# Edits to a minibinder against ribonuclease P protein

The target was the ribonuclease P protein component from Candidatus Yanofskybacteria.

Target sequence: MALPLKNRLKTERDFKNVFRKGKTVSSGLLFCKILQKELAASRFGFIVPARKFPLAVGRNKIKRILSEAVLAELPNIREGWDIIVGLQDKHKNREELIADLVKVLRKAGLIK

Starting binder sequence: SSAKEELIEFTEEEMKQVKDDPKAYKLLKRLLDFIKNNSIEEIKSAIAEFEENYPNYPHYISVLAMLKLDAGMLSPDEISYEEEED

Predicted starting complex, target first:
Amino acid sequence: MALPLKNRLKTERDFKNVFRKGKTVSSGLLFCKILQKELAASRFGFIVPARKFPLAVGRNKIKRILSEAVLAELPNIREGWDIIVGLQDKHKNREELIADLVKVLRKAGLIK
Amino acid sequence: SSAKEELIEFTEEEMKQVKDDPKAYKLLKRLLDFIKNNSIEEIKSAIAEFEENYPNYPHYISVLAMLKLDAGMLSPDEISYEEEED
């Protein structure tokens, strides 16, 4: 199931804003950019660089795995943040990606 | 200010966050100097070299990603935004 629309960073402008102004945190395979916003639902964006993942099908699969993992954790994630999650290294499997997502969000202080 | 000036400023801010990591700082300084001294087209043609065999330094990856975003080098499947709605 995909993230609800209210939980998505939807525009290039918002993406650039979070990238430019957000704090950077990393753990394992992932980094994130986090920017605190007014009280509202947290919004998520994803980036999977083509350099490490040259096939578009693979990049779309990774985005889907991360999006689904965020959805599963959503009750435990603080509101009021714009968040970009990026892949910084090659993953070995789906489970490693999911574990690293939880770890990077926790390190960023975003888990309740 | 120009798009290039904004990219320089962004890179300088990322460098401040790694002042205590000499390897990351040096790598970002090299990228900053390259950005300052070259045209956008020269930067586009060289960006793959800056991605080649780099260590996993999140601030360095962040600058490369922003550079690619500004240059229009990110394909739709590399990112998650879908629409321009302003």
């Amino acid at each position: 199931m995909a993230l609800p629309l209210k939980n998505r960073l939807k525009t290039e402008r918002d993406f650039k804003n979070v990238f430019r102004k957000g704090k950077t945190v990393s753990s394992g395979l992932l980094f994130c950019k986090i920017l605190q916003k007014e009280l509202a639902a947290s919004r998520f964006g994803f980036i999977v660089p083509a350099r490490k993942f040259p096939l578009a099908v693979g990049r779309n699969k990774i985005k889907r795995i991360l999006s689904e993992a965020v959805l599963a954790e959503l009750p435990n994630i603080r509101e009021g943040w714009d968040i970009i999650v990026g892949l910084q290294d090659k993953h070995k499997n789906r489970e490693e990606l999911i574990a690293d997502l939880v770890k990077v969000l926790r390190k960023a202080g975003l888990i309740k | 200010s120009s798009a290039k000036e904004e990219l320089i400023e962004f890179t300088e801010e990322e460098m401040k966050q790694v002042k205590d990591d000499p390897k990351a700082y040096k790598l970002l300084k090299r990228l900053l100097d390259f950005i300052k001294n070259n045209s956008i087209e020269e930067i586009k043609s060289a960006i793959a070299e800056f991605e080649e065999n780099y260590p996993n330094y999140p601030h360095y990856i962040s600058v490369l990603a922003m550079l690619k975003l500004d240059a229009g080098m990110l394909s739709p499947d590399e990112i998650s935004y879908e629409e321009e709605e302003d």

All structures and all gains or losses in binding described here are computational predictions, untested by experiment.

## Helix 4 and neighbouring contacts

The first mutant, N56K+H59L+D77Q, ranked far worse than its parent, the starting design. In the parent, Asn56 lay against target Gln88 and Asp89, His59 rested on target Thr24, and Asp77 formed a salt bridge with target Arg59. The mutant could not be placed reliably. Removing an acid and adding a lysine may have been unfavorable against so basic a target.

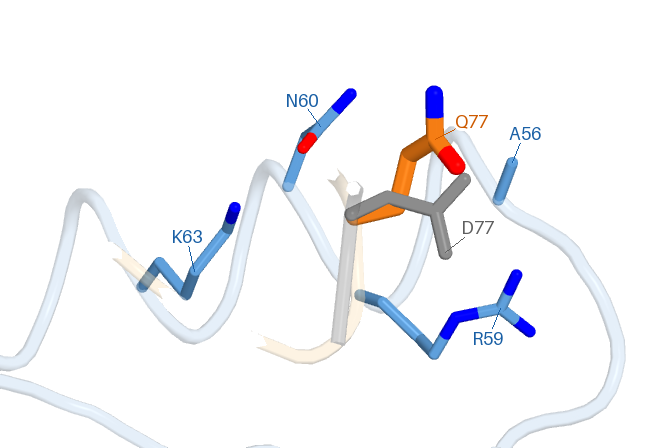
D77Q beside target Ala56, Arg59, Asn60 and Lys63, with the old side chain in gray, the new one in orange and target residues in blue. Each close-up shows one of several predicted models, with close polar atoms joined by dashes; the text follows the consensus of the predictions, so the two can differ.

S62K+M66E+L69H also ranked far lower, and its binding mode was uncertain. Binder Ser62 had hydrogen-bonded to target Lys33, Met66 had covered target Lys16, Phe19 and Arg20, and Leu69 had leaned on Lys16. The edits probably brought like charges together near Lys33 and made a hydrophobic contact too polar.

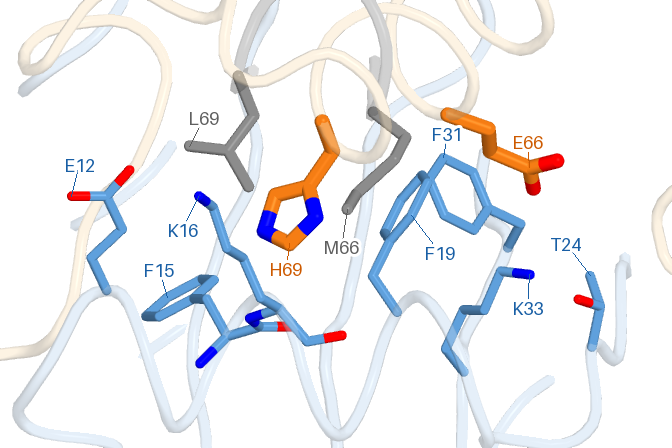
L69H and M66E with target residues including Glu12, Phe15, Lys16 and Phe19.

With E51R+L69I, the design again ranked far worse and had no dependable pose. Binder Glu51 had lain against target Arg51, which an arginine would be expected to repel. Isoleucine kept position 69 hydrophobic, although its branching near the backbone may have fitted less well against target Lys16.

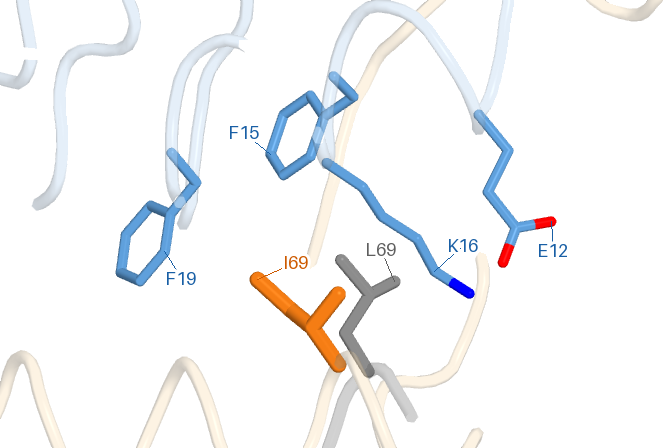
L69I near target Glu12, Phe15, Lys16 and Phe19.

P58R+S75T ranked lower than the parent. Binder Pro58 had sat on Ser26 in the target's sheet, while Ser75 only grazed target Arg59. No trustworthy complex emerged, but replacing a compact ring with a long, charged side chain seemed a likelier cause than adding a methyl group at the periphery.

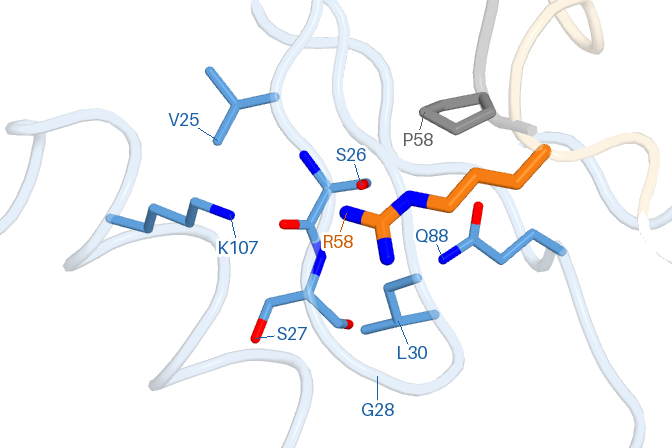
P58R, laid onto the parent's pose, with target residues including Ser26, Leu30 and Gln88.

## The flanking helices and acidic side chains

F10Y+E84N ranked about level with the parent and was not kept. Like the phenylalanine before it, binder Tyr10 packed against target Phe19 and Arg20, and it added hydrogen bonds to the Phe19 backbone and Lys33. Position 84 made no lasting contact in either design. The new bonds may merely have repaid the cost of taking the hydroxyl out of water.

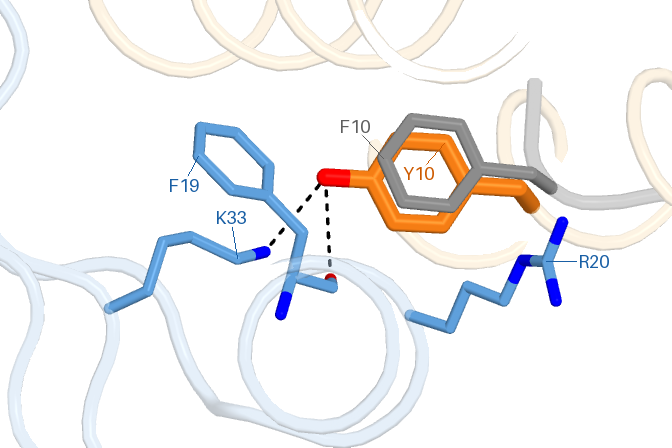
F10Y with target Phe19, Arg20 and Lys33.

The mutant E51R+D70N ranked far below the parent and could not be positioned with confidence. It again put arginine at the binder site facing target Arg51, and it neutralized Asp70, the salt-bridge partner of target Lys16. Either change could have reduced electrostatic attraction.

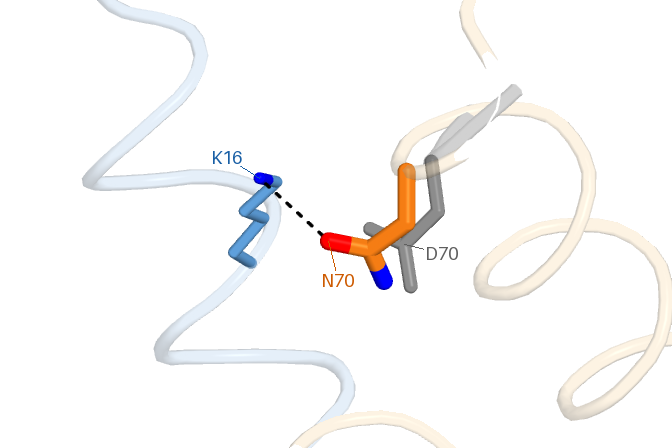
D70N beside target Lys16.

E51D+E83D left the ranking essentially unchanged, and the parent stayed. Binder Asp51 made a backbone hydrogen bond with target Arg51 in place of the earlier packing, while Asp83 gave up a marginal contact with target Lys10 and Thr11. Elsewhere, binder Pro58 moved from target Ser26 to Thr24 and Phe31, Ser62 reached Phe19, and Glu78 lost packing on Val48 and Pro49. Both edits preserved negative charge, which may explain why they were tolerated.

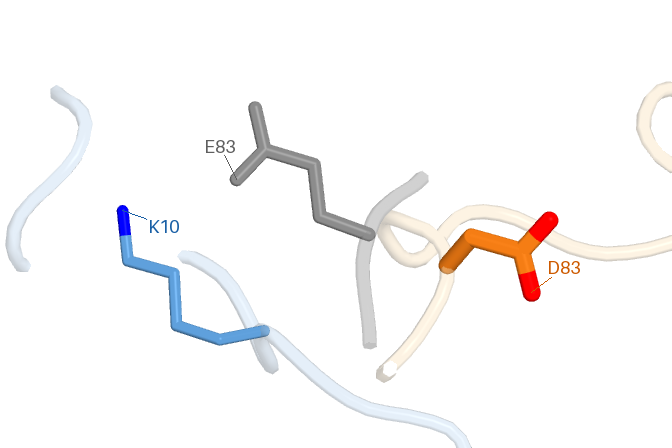
E83D near target Lys10.

## Helix 5 and the connecting loops

I61L+E78P ranked worse, leaving the new contacts unresolved. Binder Ile61 had nestled against target Phe31 and Gln88. Glu78 had lain along target Val48, Pro49 and Ala50, with a backbone-to-backbone hydrogen bond to Val48. Proline lacks both the charge and the amide hydrogen and may have disrupted this arrangement, though the leucine could also have contributed.

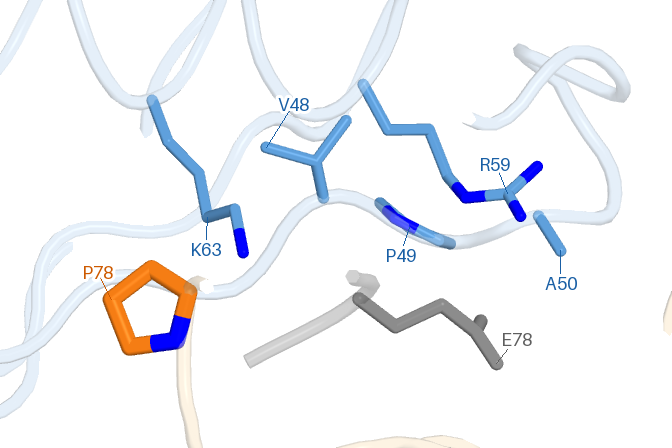
E78P, laid onto the parent's pose, with target Val48, Pro49, Ala50, Arg59 and Lys63.

L74I+Y81G ranked far better and became the parent. Binder Leu74 had only brushed target Ile47, whereas Tyr81 had packed against target Thr11, Glu12 and Phe15. Neither replacement touched the target consistently, and the pose shifted. Binder Pro58 traded target Ser26 for Phe31 and Ser62 gained Phe19, but Glu51 and Leu69 lost their packing on Arg51 and Lys16, and Asp70 approached the like-charged Glu12. A flexible glycine in place of a bulky ring may have let the binder settle differently, although neither edit was tried alone.

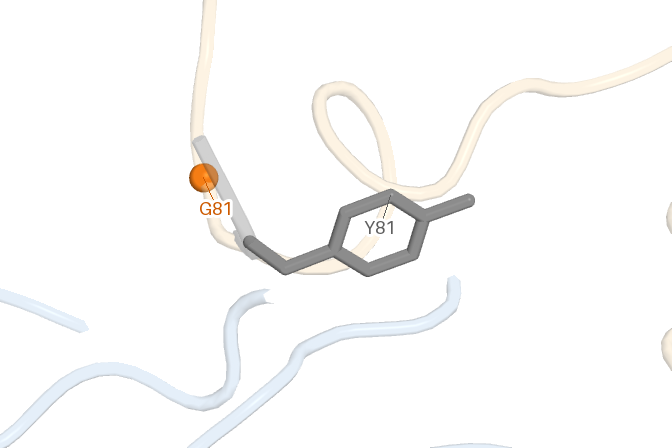
Y81G, with the old binder laid onto the new pose and no target residue close enough to be drawn.

Y54A+I79M ranked higher still and was carried forward. Binder Ala54 lost the backbone hydrogen bond that Tyr54 had made with target Arg51. Met79 retained the packing on target Phe15 and the backbone pairing with Phe46, but not isoleucine's contacts with Gly45 and Ile47. Binder Pro76 gained target Thr11, while Asp86 left Leu55 and Arg59. Methionine's flexibility may have suited this hydrophobic patch, but the contacts, mostly losses, did not account for the improvement.

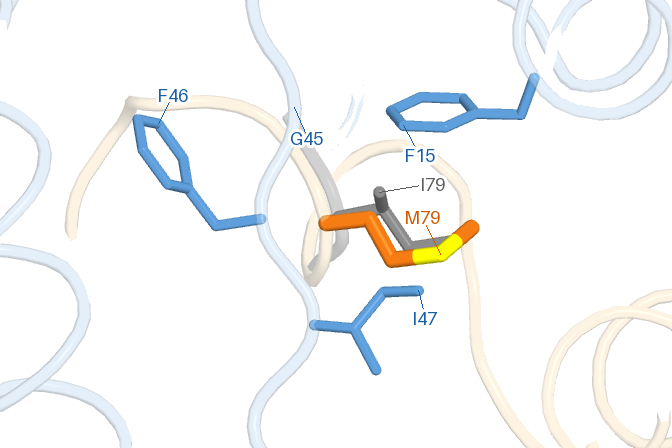
I79M with target Phe15, Gly45, Phe46 and Ile47.

For E51R+P76K, the ranking was far lower and the pose indeterminate. In this parent, Glu51 touched target Ala50 and hydrogen-bonded to its backbone, and Pro76 lay against target Thr11, Glu12 and Phe15. The edits added positive charge and removed the proline ring. Every mutant containing E51R had ranked far worse, which cast suspicion on that edit without isolating it.

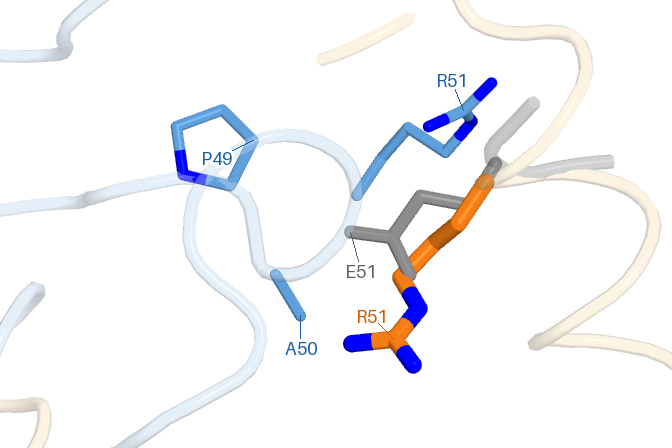
E51R, laid onto the parent's pose, near target Pro49, Ala50 and Arg51.

E51K+M79L ranked worse than the parent. Binder Lys51 lost the hydrogen bond to target Ala50 and lay against target Arg51 instead. Leu79 reproduced methionine's contacts with target Phe15 and Phe46, and binder Asp86 regained its salt bridge to Arg59. With little visible change at position 79, charge reversal at 51 was the more plausible cause.

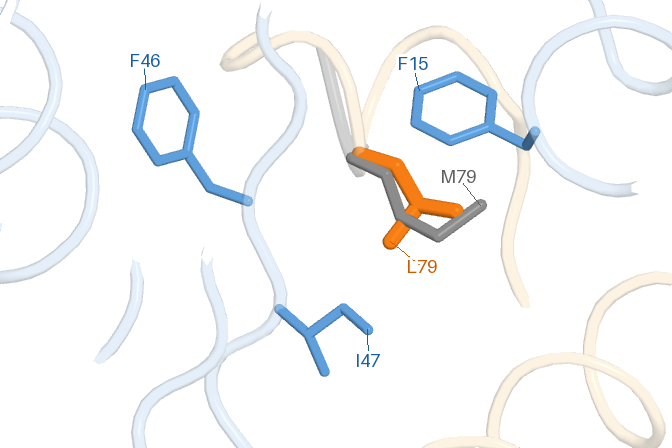
M79L with target Phe15, Phe46 and Ile47.

## The face of helix 4

P58T+M66Q ranked far worse. Binder Thr58 stayed on target Phe31 and added hydrogen bonds to Ser26 and Gln88. Gln66, however, touched only target Phe19, where methionine had also spanned Lys16 and Arg20, and binder Ile61 lost Pro49. The new polar bonds apparently could not make up for reduced hydrophobic packing.

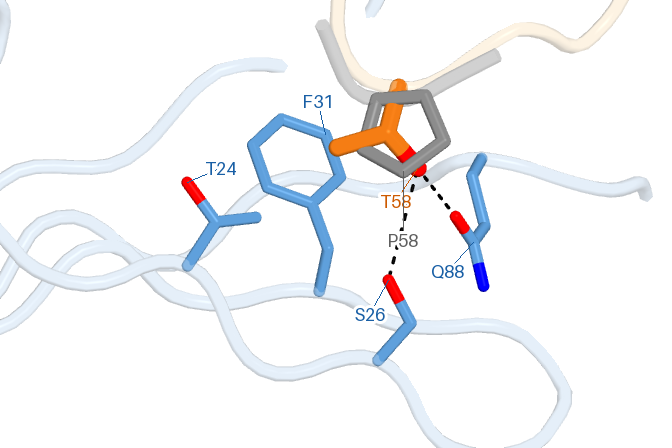
P58T with target Thr24, Ser26, Phe31 and Gln88.

A far lower ranking also followed N56S+L69N. Binder Ser56 exchanged packing on target Asp89 for hydrogen bonds to Lys52 and the Gln88 backbone. Leu69 had touched target Glu12 and Lys16 in this parent; Asn69 hydrogen-bonded to Glu12 but left Lys16. The pose shifted, and despite some new contacts, binder Ala65, Met66 and Pro76 lost target Phe19, Arg20 and Thr11, respectively. Here too, hydrogen bonds seemed a poor trade for nonpolar contact.

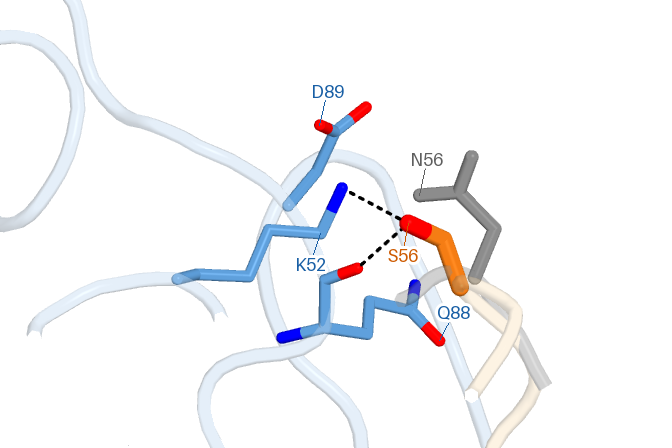
N56S with target Lys52, Gln88 and Asp89.

## The acidic tail and its surroundings

P76R+E84I ranked lower. Binder Arg76 made a backbone hydrogen bond with target Lys63 in place of proline's packing on Thr11, Glu12 and Phe15. Ile84 rested on target Arg64, forfeiting glutamate's salt bridge to Lys63. In the shifted pose, binder Asp77 paired with target Arg59, but Met66 left Arg20 and Met79 lost its backbone pairing with Phe46. The edits may together have pulled helix 5 and the tail out of register.

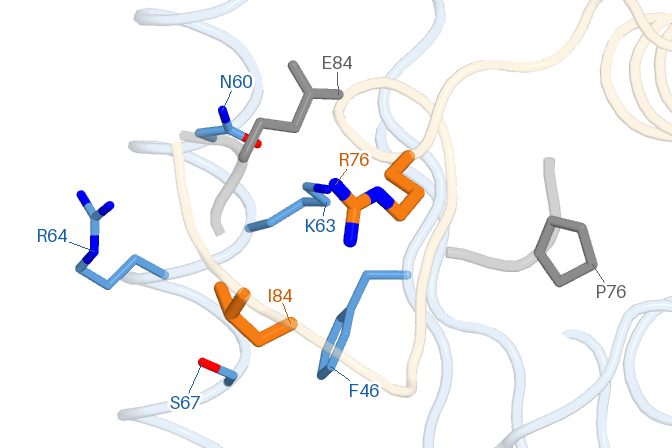
E84I and P76R, with the old binder laid onto the new pose, near target Phe46, Asn60, Lys63, Arg64 and Ser67.

F10L+E82Q likewise ranked below the parent. Binder Leu10 scarcely reached target Phe19 and Arg20, which the aromatic ring had covered. Gln82 lost glutamate's salt bridge to target Arg8 and only skimmed Asn60. Binder Met79 gained target Phe19 and Pro58 gained Thr24, but Ser62 lost Phe19 and Ile61 lost Pro49. The smaller side chain and the missing charge could each have mattered.

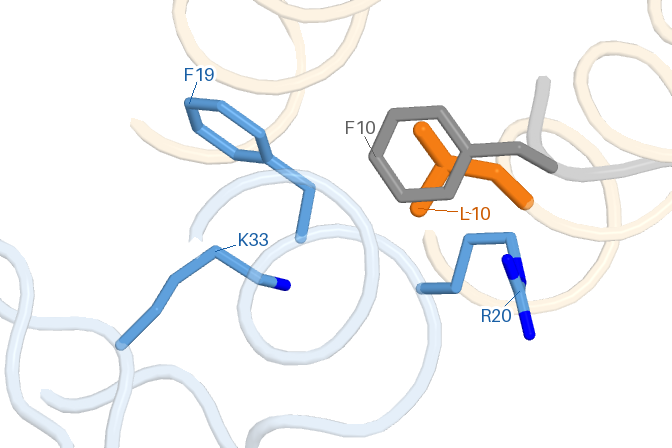
F10L with target Phe19, Arg20 and Lys33.

D33N+F34E+E83D ranked better and was adopted. Binder positions 33 and 34, in helix 2, had no persistent target contact before or after. Asp83 kept the salt bridge to target Arg64 and added packing on Asn60. Binder Met79 gained target Phe19 and Ile47, and Ser80 reached Arg8. The shorter acid may have drawn the tail closer, but E83D had brought no gain alongside E51D in the starting design, and an indirect effect from helix 2 remained possible.

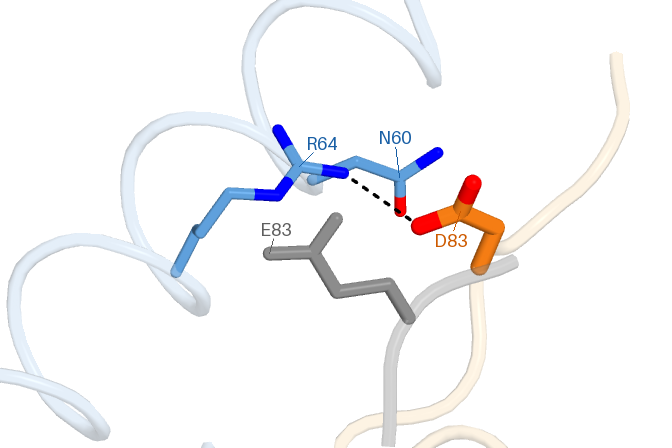
E83D with target Asn60 and Arg64.

## The final design

The best design combined L74I+Y81G, Y54A+I79M and D33N+F34E+E83D. It ranked far better than the start, and its interface was predicted with confidence.

Final binder sequence: SSAKEELIEFTEEEMKQVKDDPKAYKLLKRLLNEIKNNSIEEIKSAIAEFEENAPNYPHYISVLAMLKLDAGMISPDEMSGEDEED

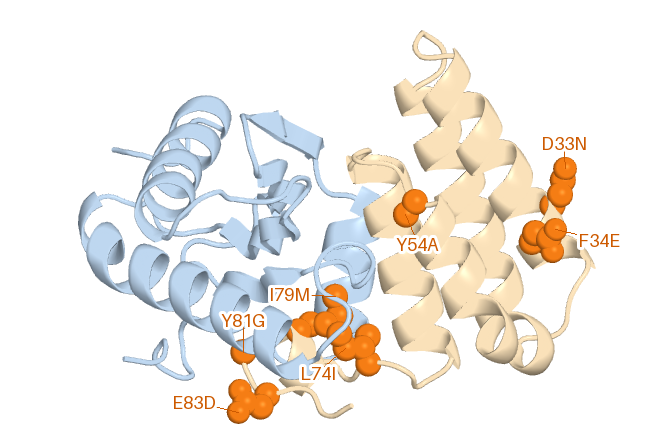
The whole final complex, with the target in pale blue, the binder in pale orange and side chains that differ from the start as orange spheres.

## What the target wants

The predictions favored nonpolar cover for the target's hydrophobic surface. An aromatic ring at binder position 10 and methionine at 66 covered target Phe19 and Arg20, while Pro58 and Ile61 met Phe31. Binder Pro76 and Met79 lay on target Phe15, with Met79 also reaching Phe19 and Ile47 and pairing with the Phe46 backbone. Glycine at 81 accompanied the largest gain.

Around this core, the models favored acids facing the target's basic residues: binder Glu14 with Lys33, Asp70 with Lys16, Glu82 with Arg8, Asp83 with Arg64, and Glu84 with Arg59 and Lys63. Either acid was tolerated at binder position 51, near target Arg51.

Because edits were always combined, preferences at single positions remained inferences. Within that limit, the predictions argued against adding lysine or arginine at the interface, particularly at binder positions 51 and 76, against neutralizing salt-bridging acids, and against proline at 78. They also disfavored polar replacements at 58, 66 and 69, even where these formed new hydrogen bonds.